Our target is a GYD domain-containing protein from Betaproteobacteria.

Here is its sequence: MAVYMTKAKYSTQAFQGMLAKPSDREQATRALFDALGVSIHHLYFEISTGSVVVISEGTADQMACLGMVTGASGAFDSINATELISMNAMSAAMGTAQRIAQAYVSPNKS

And here is the starting minibinder: HEREEIRRLTEKIREAAEGIEAPGADEEMARVAAEIIEAVKENELTPRELTLLQMAAAVLILAADEKQMGTLDPERHRAMLLALVEDLREELAQ

A model of the two together, with the target as the first chain:
Amino acid sequence: MAVYMTKAKYSTQAFQGMLAKPSDREQATRALFDALGVSIHHLYFEISTGSVVVISEGTADQMACLGMVTGASGAFDSINATELISMNAMSAAMGTAQRIAQAYVSPNKS
Amino acid sequence: HEREEIRRLTEKIREAAEGIEAPGADEEMARVAAEIIEAVKENELTPRELTLLQMAAAVLILAADEKQMGTLDPERHRAMLLALVEDLREELAQ
Repeated sequence: MAVYMTKAKYSTQAFQGMLAKPSDREQATRALFDALGVSIHHLYFEISTGSVVVISEGTADQMACLGMVTGASGAFDSINATELISMNAMSAAMGTAQRIAQAYVSPNKS
Repeated sequence: HEREEIRRLTEKIREAAEGIEAPGADEEMARVAAEIIEAVKENELTPRELTLLQMAAAVLILAADEKQMGTLDPERHRAMLLALVEDLREELAQ
């Protein structure tokens, strides 16, 4: 299980369809993620790009299935998913990185 | 016997795929997807059965949504659903 940020930009045709027949985009998005077993933490619309932005939690296999199904869709111009780590996990990694960096800089100054 | 519900759902997926362009197909696809989601909760499934059924439900939900928005590629979505049906049939035959 990992956390992902998915951004899916609606196509022009999708926006035209939404204007012709307005629909509940939150419900539609949640239905898709629920079907794949992917848990949504946060769901927003990114105004500047016309994209659905989802912070979610799932397996790599589930996210691959989501990407393939939405990638075959005519509703989206582009889709990407980026794995996220917690700030605590980032802090833990800093300790390891510091040790490695000190070893790399110092081996000829013993 | 315990596979009979999954065999029935597999046939419903095939029927929905074949009727994807019909009037009211969006409602039918959404209904079949809801049945799949409920069956996934009520049955013991192999990991492969679970993946295939969840994929089928997702494709049906997207196809229903796209039909309403006018972005549906019926040939592509039908092909995806029928491929999932064939994979489900193979899994159930083992």

All the structures and effects I describe are computed predictions rather than measurements, and real binding may differ.

We begin with Ala58→Trp, after which predicted binding of the target deteriorated sharply. In the starting design, our initial reference, Ala58 sat on the binder's third helix against target Leu36. With tryptophan there, no reliable complex emerged, suggesting that so large a ring had no room. A variant replaced the reference only if it did better, so this one was dropped.

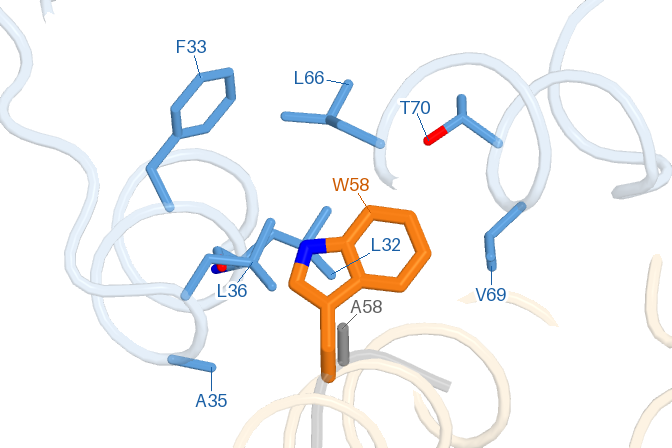
Binder Ala58→Trp, with the old side chain in gray, the new one in orange, and target residues including Leu32, Leu36 and Val69 in blue. Dashes in these pictures mark polar contacts in a single prediction; a bond that most other predictions lack is treated as absent in the text.

Taken on its own, Leu62→Tyr appeared to strongly disfavor binding in the model. One turn further along the helix, the binder's leucine had nestled among target Leu32, Val69 and Thr70. The tyrosine variant could not be placed on the target with any certainty. This largely nonpolar patch probably could not accommodate a rigid ring tipped with a hydroxyl.

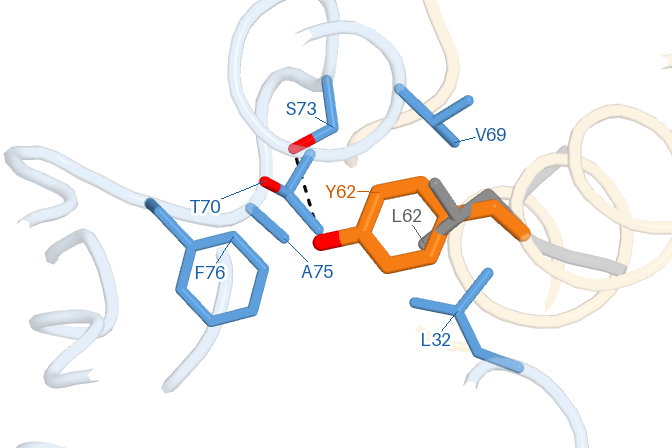
Binder Leu62→Tyr beside target Leu32, Val69, Thr70 and Phe76.

Leu62→Val, compared with the reference, was predicted to reduce affinity. Valine still touched target Leu32 and Val69 but no longer reached Thr70, and nearby packing shifted, with binder Ala58 replacing Val59 against target Val69. So being hydrophobic was apparently not enough here, and leucine's reach mattered too.

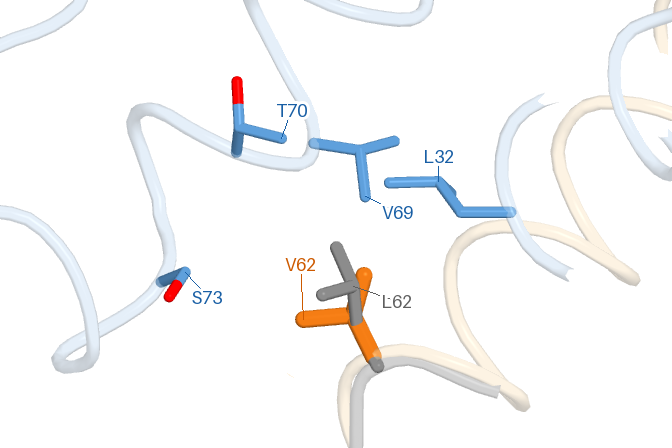
Binder Leu62→Val with target Leu32, Val69, Thr70 and Ser73.

Given Glu66→His, the binder was expected to bind the target worse. Glu66, also on the third helix, had hydrogen-bonded to target Ser73 and the backbone of Gly74. Histidine merely rested against target Ala75, while Thr71 in the adjoining binder loop lost its packing with target Ala14, Gly74 and Ala75. New contacts from binder Arg76 and His77 to target Ser73 seemingly did not compensate.

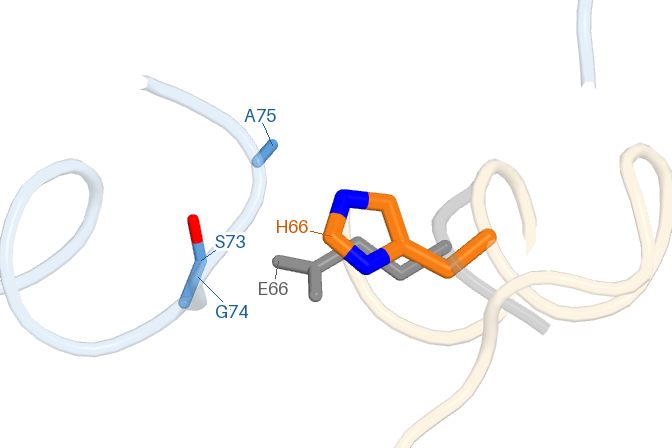
Binder Glu66→His facing target Ser73, Gly74 and Ala75.

In the modelled complex, Thr71→Met was a roughly affinity-neutral change. Like threonine, methionine at this loop position lay against target Gln13, Ala14, Gly74 and Ala75. Binder Ile61 gained contact with target Leu32, while the losses included the hydrogen bond from binder Glu66 to target Gly74. The longer side chain seemed to offer no net benefit, and the reference kept threonine.

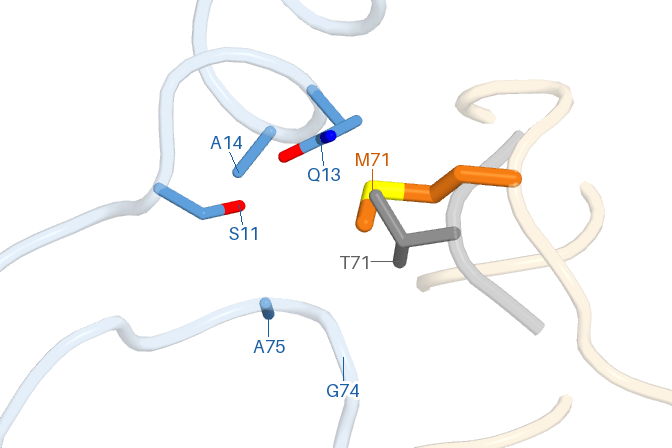
Binder Thr71→Met among target Gln13, Ala14, Gly74 and Ala75.

After Leu62→Lys, computed binding fell steeply. Of leucine's partners on the target, lysine retained only Val69, and binder Val59 lost its own contact with that residue. Burying a charge among nonpolar groups is costly, which may be why this hurt more than shortening the side chain to valine.

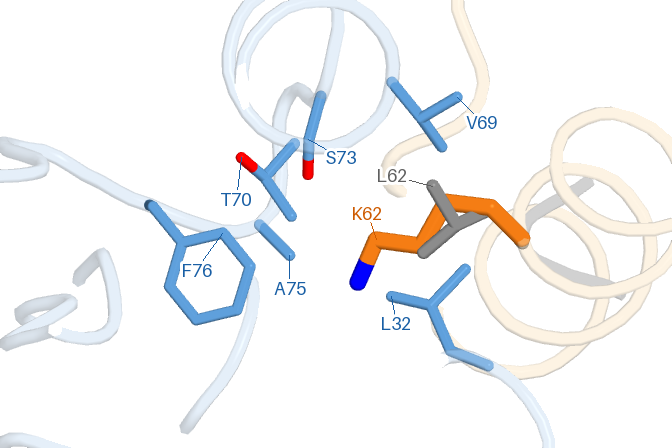
Binder Leu62→Lys near target Leu32, Val69 and Thr70.

By itself, Met69→Ser looked highly unfavorable for predicted binding. At the end of the binder's third helix, methionine had lain against target Ala14 and Arg25. Serine left the binder without a dependable docking position. I read this as a need for substantial nonpolar surface, which can pack even against an arginine, thanks to that residue's hydrocarbon stem.

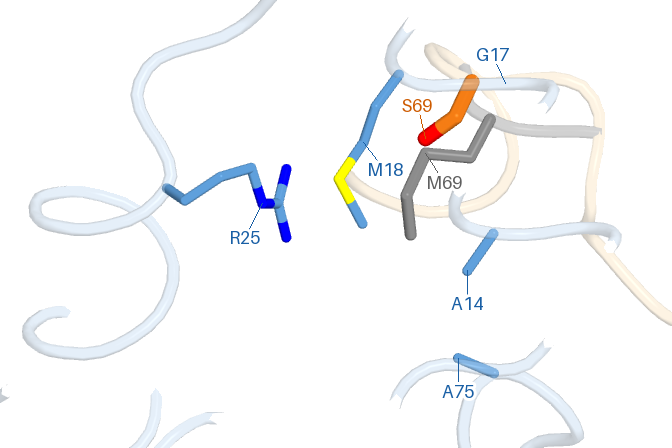
Binder Met69→Ser with target Ala14, Gly17, Met18 and Arg25.

Relative to the reference, Ala58→Pro was predicted to reduce affinity greatly. Where alanine had fitted against target Leu36, there was now no trustworthy complex to inspect. Proline lacks the backbone hydrogen that a helix needs, so it may have distorted the helix carrying most of the binder's interface.

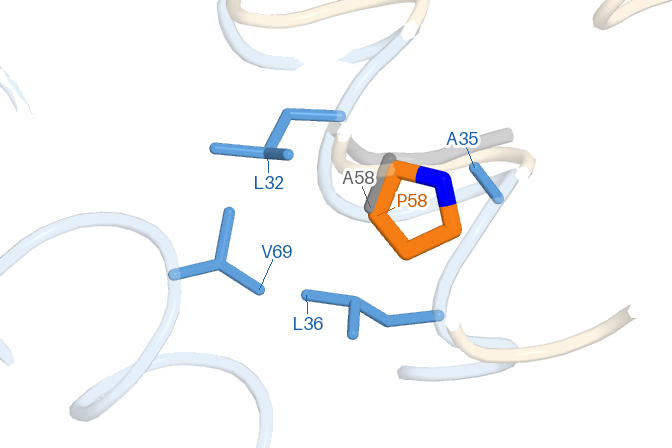
Binder Ala58→Pro opposite target Leu32, Ala35, Leu36 and Val69.

With Ala57→Val, the binder was expected to bind far worse. This third-helix alanine had only grazed target Ala35, and valine made fuller contact. But binder Ile37 lost target Ala35, binder Gln54 lost target Leu36, and binder Val59 lost target Val69. The extra bulk plausibly wedged the surfaces apart, a reminder that one new contact can cost the packing around it.

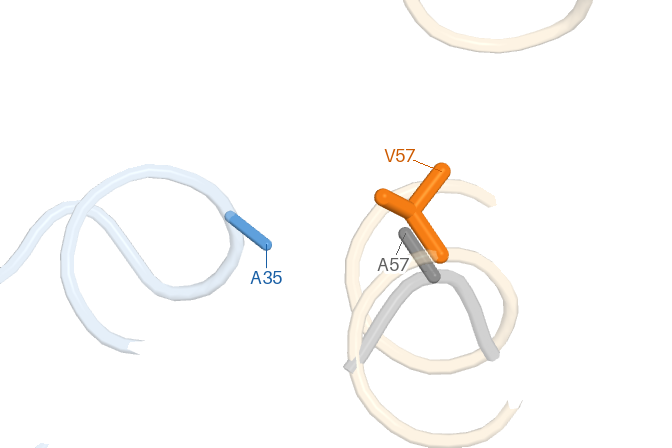
Binder Ala57→Val next to target Ala35.

The Asp65→Gln + Met69→Val variant was, in the prediction, a strongly affinity-reducing change. Both original residues had engaged target Arg25, the aspartate through a salt bridge and the methionine through packing. No convincing bound arrangement remained. Glutamine lacks the charge and valine is short and branched, but since they came together, we cannot divide the blame.

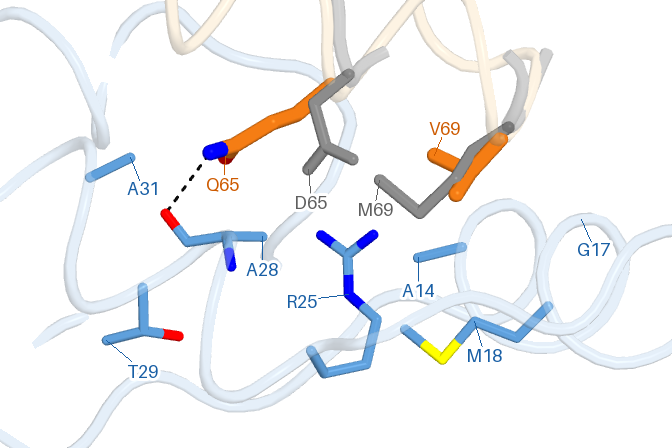
Binder Asp65→Gln + Met69→Val around target Ala14, Met18, Arg25 and Ala28.

Following Thr51→Ser + Glu66→Asn, modelled binding deteriorated. Binder Thr51, early in the third helix, had just brushed target Cys65, and serine made no lasting contact. Asparagine at 66 only skimmed target Ser73, Gly74 and Ala75, without glutamate's hydrogen bonds. Their loss seemed the likelier cause, although neither mutation was tested alone.

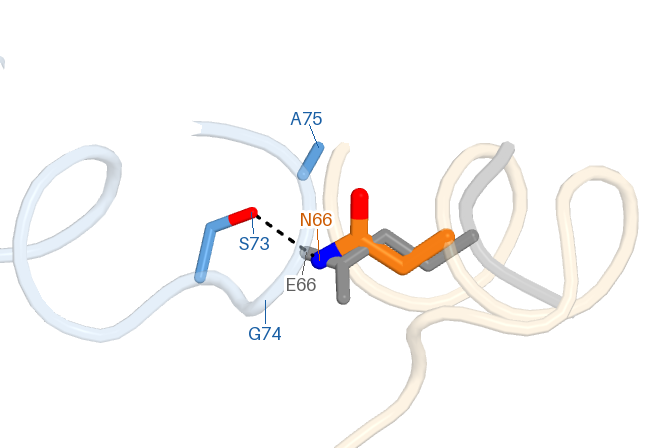
Binder Glu66→Asn alongside target Ser73, Gly74 and Ala75.

Taken alone, Glu66→Tyr appeared to disfavor binding in the prediction. Tyrosine packed against target Ala14 and Ala75 and even hydrogen-bonded to the Ala75 backbone. However, it gave up the bonds to target Ser73 and Gly74, and binder Thr71 lost the same packing as with histidine. The ring may have been competing with the binder's own loop for this surface.

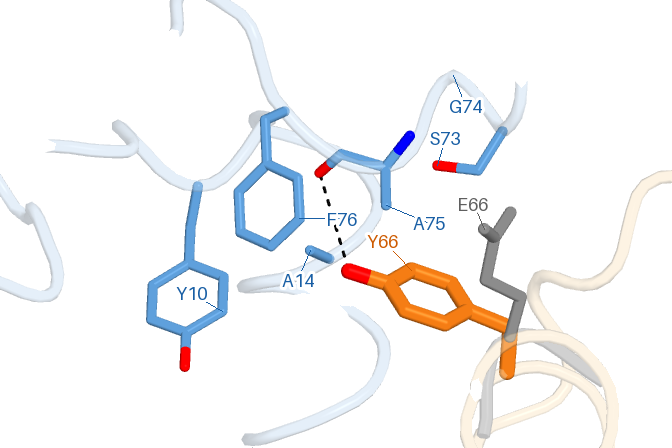
Binder Glu66→Tyr with target Ala14, Ser73, Gly74 and Ala75.

Ile61→Val + Gln68→Glu, compared with the reference, still the starting design, was predicted to enhance affinity. On the third helix, Ile61 had touched target Ala31, and the smaller valine met both Ala31 and Leu32. Gln68 had hardly reached target Lys21, whereas glutamate packed against it and formed a salt bridge. Better fit, complementary charge or both could have been responsible. The pair was carried forward as the new reference.

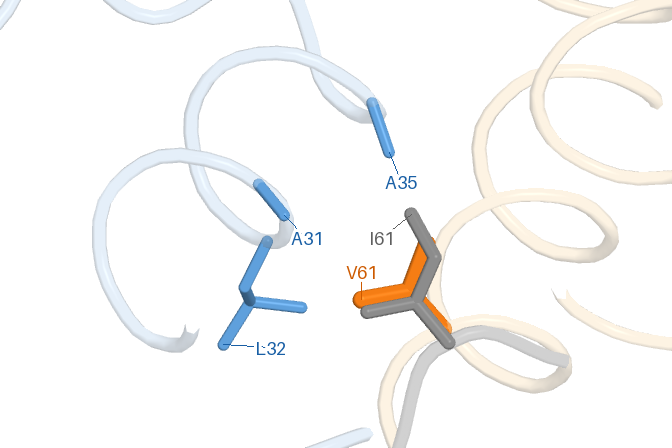
Binder Ile61→Val against target Ala31, Leu32 and Ala35.

Given Glu66→Phe, this binder was expected to bind less well. Phenylalanine touched target Ala75, but its side chain could not replace the hydrogen bonds to Ser73 and Gly74. Binder Met69 and Thr71 also both lost contact with target Ala14. Again, a ring here seemed to cost polar interactions and disturb its neighbors.

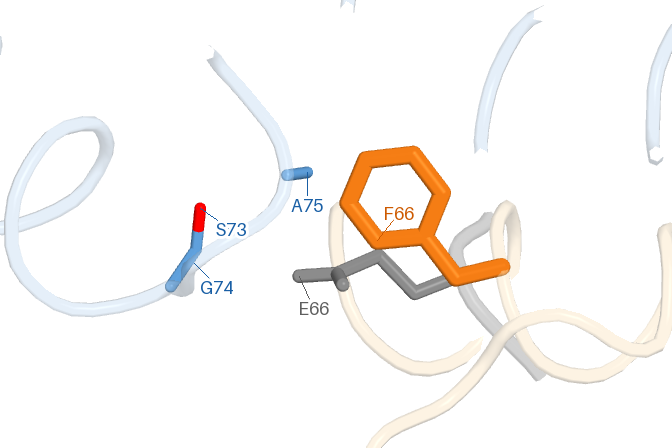
Binder Glu66→Phe beside target Ser73, Gly74 and Ala75.

For the computed complex, Arg76→Tyr was an affinity-reducing change. From the binder's fourth helix, arginine had both leaned on target Ala72 and hydrogen-bonded to its backbone. Tyrosine kept only the packing. A flexible arginine was presumably better able to bring a hydrogen-bond donor to that carbonyl.

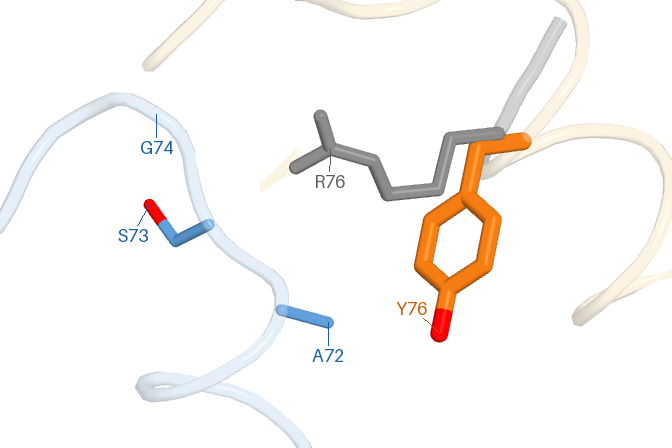
Binder Arg76→Tyr near target Ala72, Ser73 and Gly74.

After Met69→Leu, predicted binding improved. In the reference, methionine had touched target Ala14, Met18 and Arg25. Leucine kept only Arg25, and the salt bridge between binder Glu68 and target Lys21 disappeared, so the contacts did not explain the gain. Perhaps leucine, which favors helices and is less flexible than methionine, supplied the nonpolar bulk at lower cost. It joined Val61 and Glu68 in the reference.

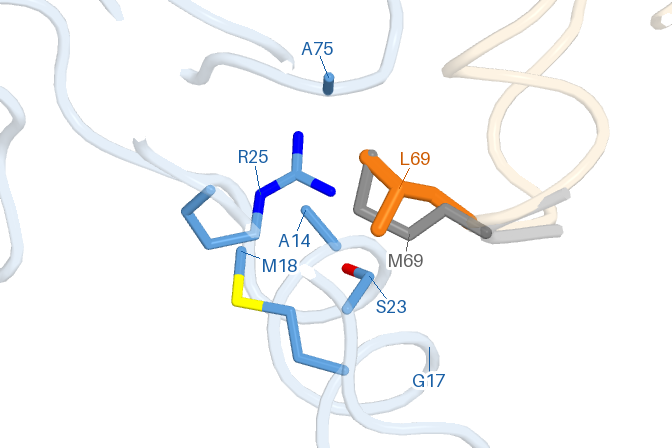
Binder Met69→Leu among target Ala14, Met18 and Arg25.

On its own, Glu66→Gln appeared to work against modelled binding. Glutamine is nearly the same size as glutamate, yet it lost the hydrogen bonds to target Ser73 and Gly74 and settled against Ala75. Binder Thr71 also lost target Ala14 and Gly74. This suggested that the site needed the carboxylate itself, a strong hydrogen-bond acceptor, as well as the right length.

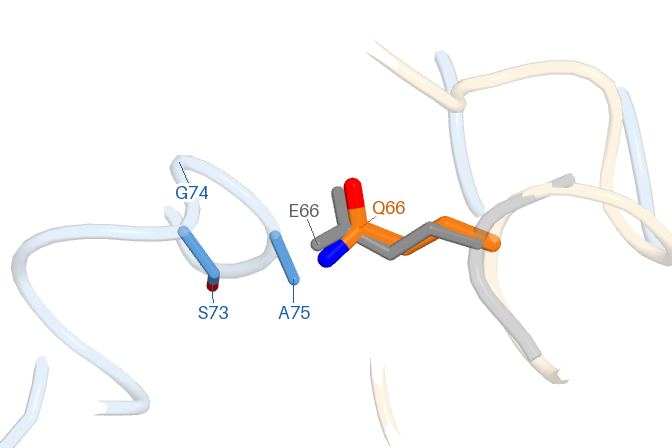
Binder Glu66→Gln facing target Ser73, Gly74 and Ala75.

Ala58→Ser + Met80→Glu was predicted to lower affinity relative to the reference. Serine still met target Leu36, and position 80, on the fourth helix, only brushed target Ala72 before and after. Binder Met55 did lose its packing with target Val69. Added polarity beside nonpolar target residues may have been unwelcome, but the contacts did not single out either mutation.

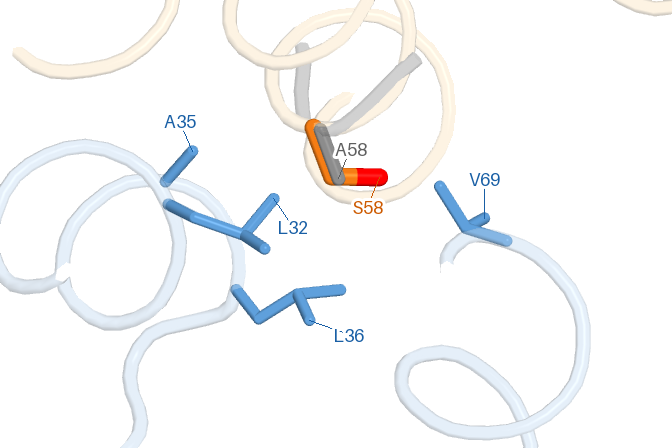
Binder Ala58→Ser with target Leu32, Ala35, Leu36 and Val69.

The best design overall therefore carried Ile61→Val + Gln68→Glu + Met69→Leu. It was predicted to bind far better than the starting design, with a confidently modelled interface.

Here is its sequence: HEREEIRRLTEKIREAAEGIEAPGADEEMARVAAEIIEAVKENELTPRELTLLQMAAAVLVLAADEKELGTLDPERHRAMLLALVEDLREELAQ

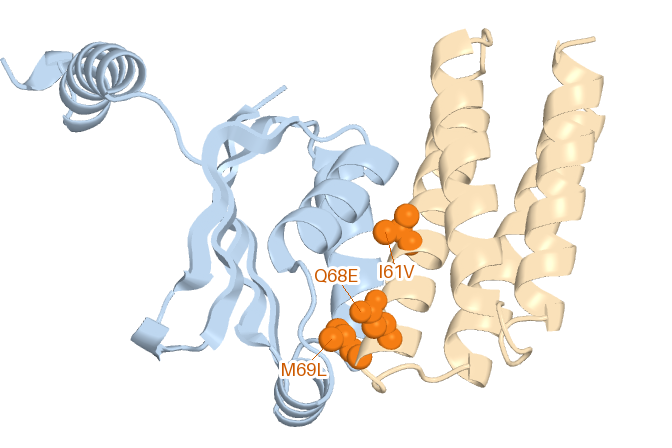
The final complex, with the target in pale blue, the binder in pale orange, and binder Val61, Glu68 and Leu69 as orange spheres.

So what does this target want from a binder? The predictions favor a helix presenting closely fitted nonpolar side chains: alanines at binder positions 57 and 58 against target Ala35 and Leu36, leucine at 62 against target Val69, and leucine at 69 against target Arg25. They also favor binder Val61 and Glu68, though these were tested only together, and the salt bridge from Glu68 did not persist.

Around that core, they favor specific polar partners. Binder Glu66, bonding to target Ser73 and Gly74, outperformed every replacement tried, and arginine at 76 was preferred to tyrosine beside target Ala72. Binder Asp65 seems worth keeping for its salt bridge to target Arg25, although it was never changed alone. The binder's loop position 71 accepted either threonine or methionine.

Finally, the predictions argue against extra bulk at binder positions 57 and 58, proline within the binding helix, a shorter, aromatic or charged residue at 62, a small polar residue at 69, and giving up the carboxylate at 66.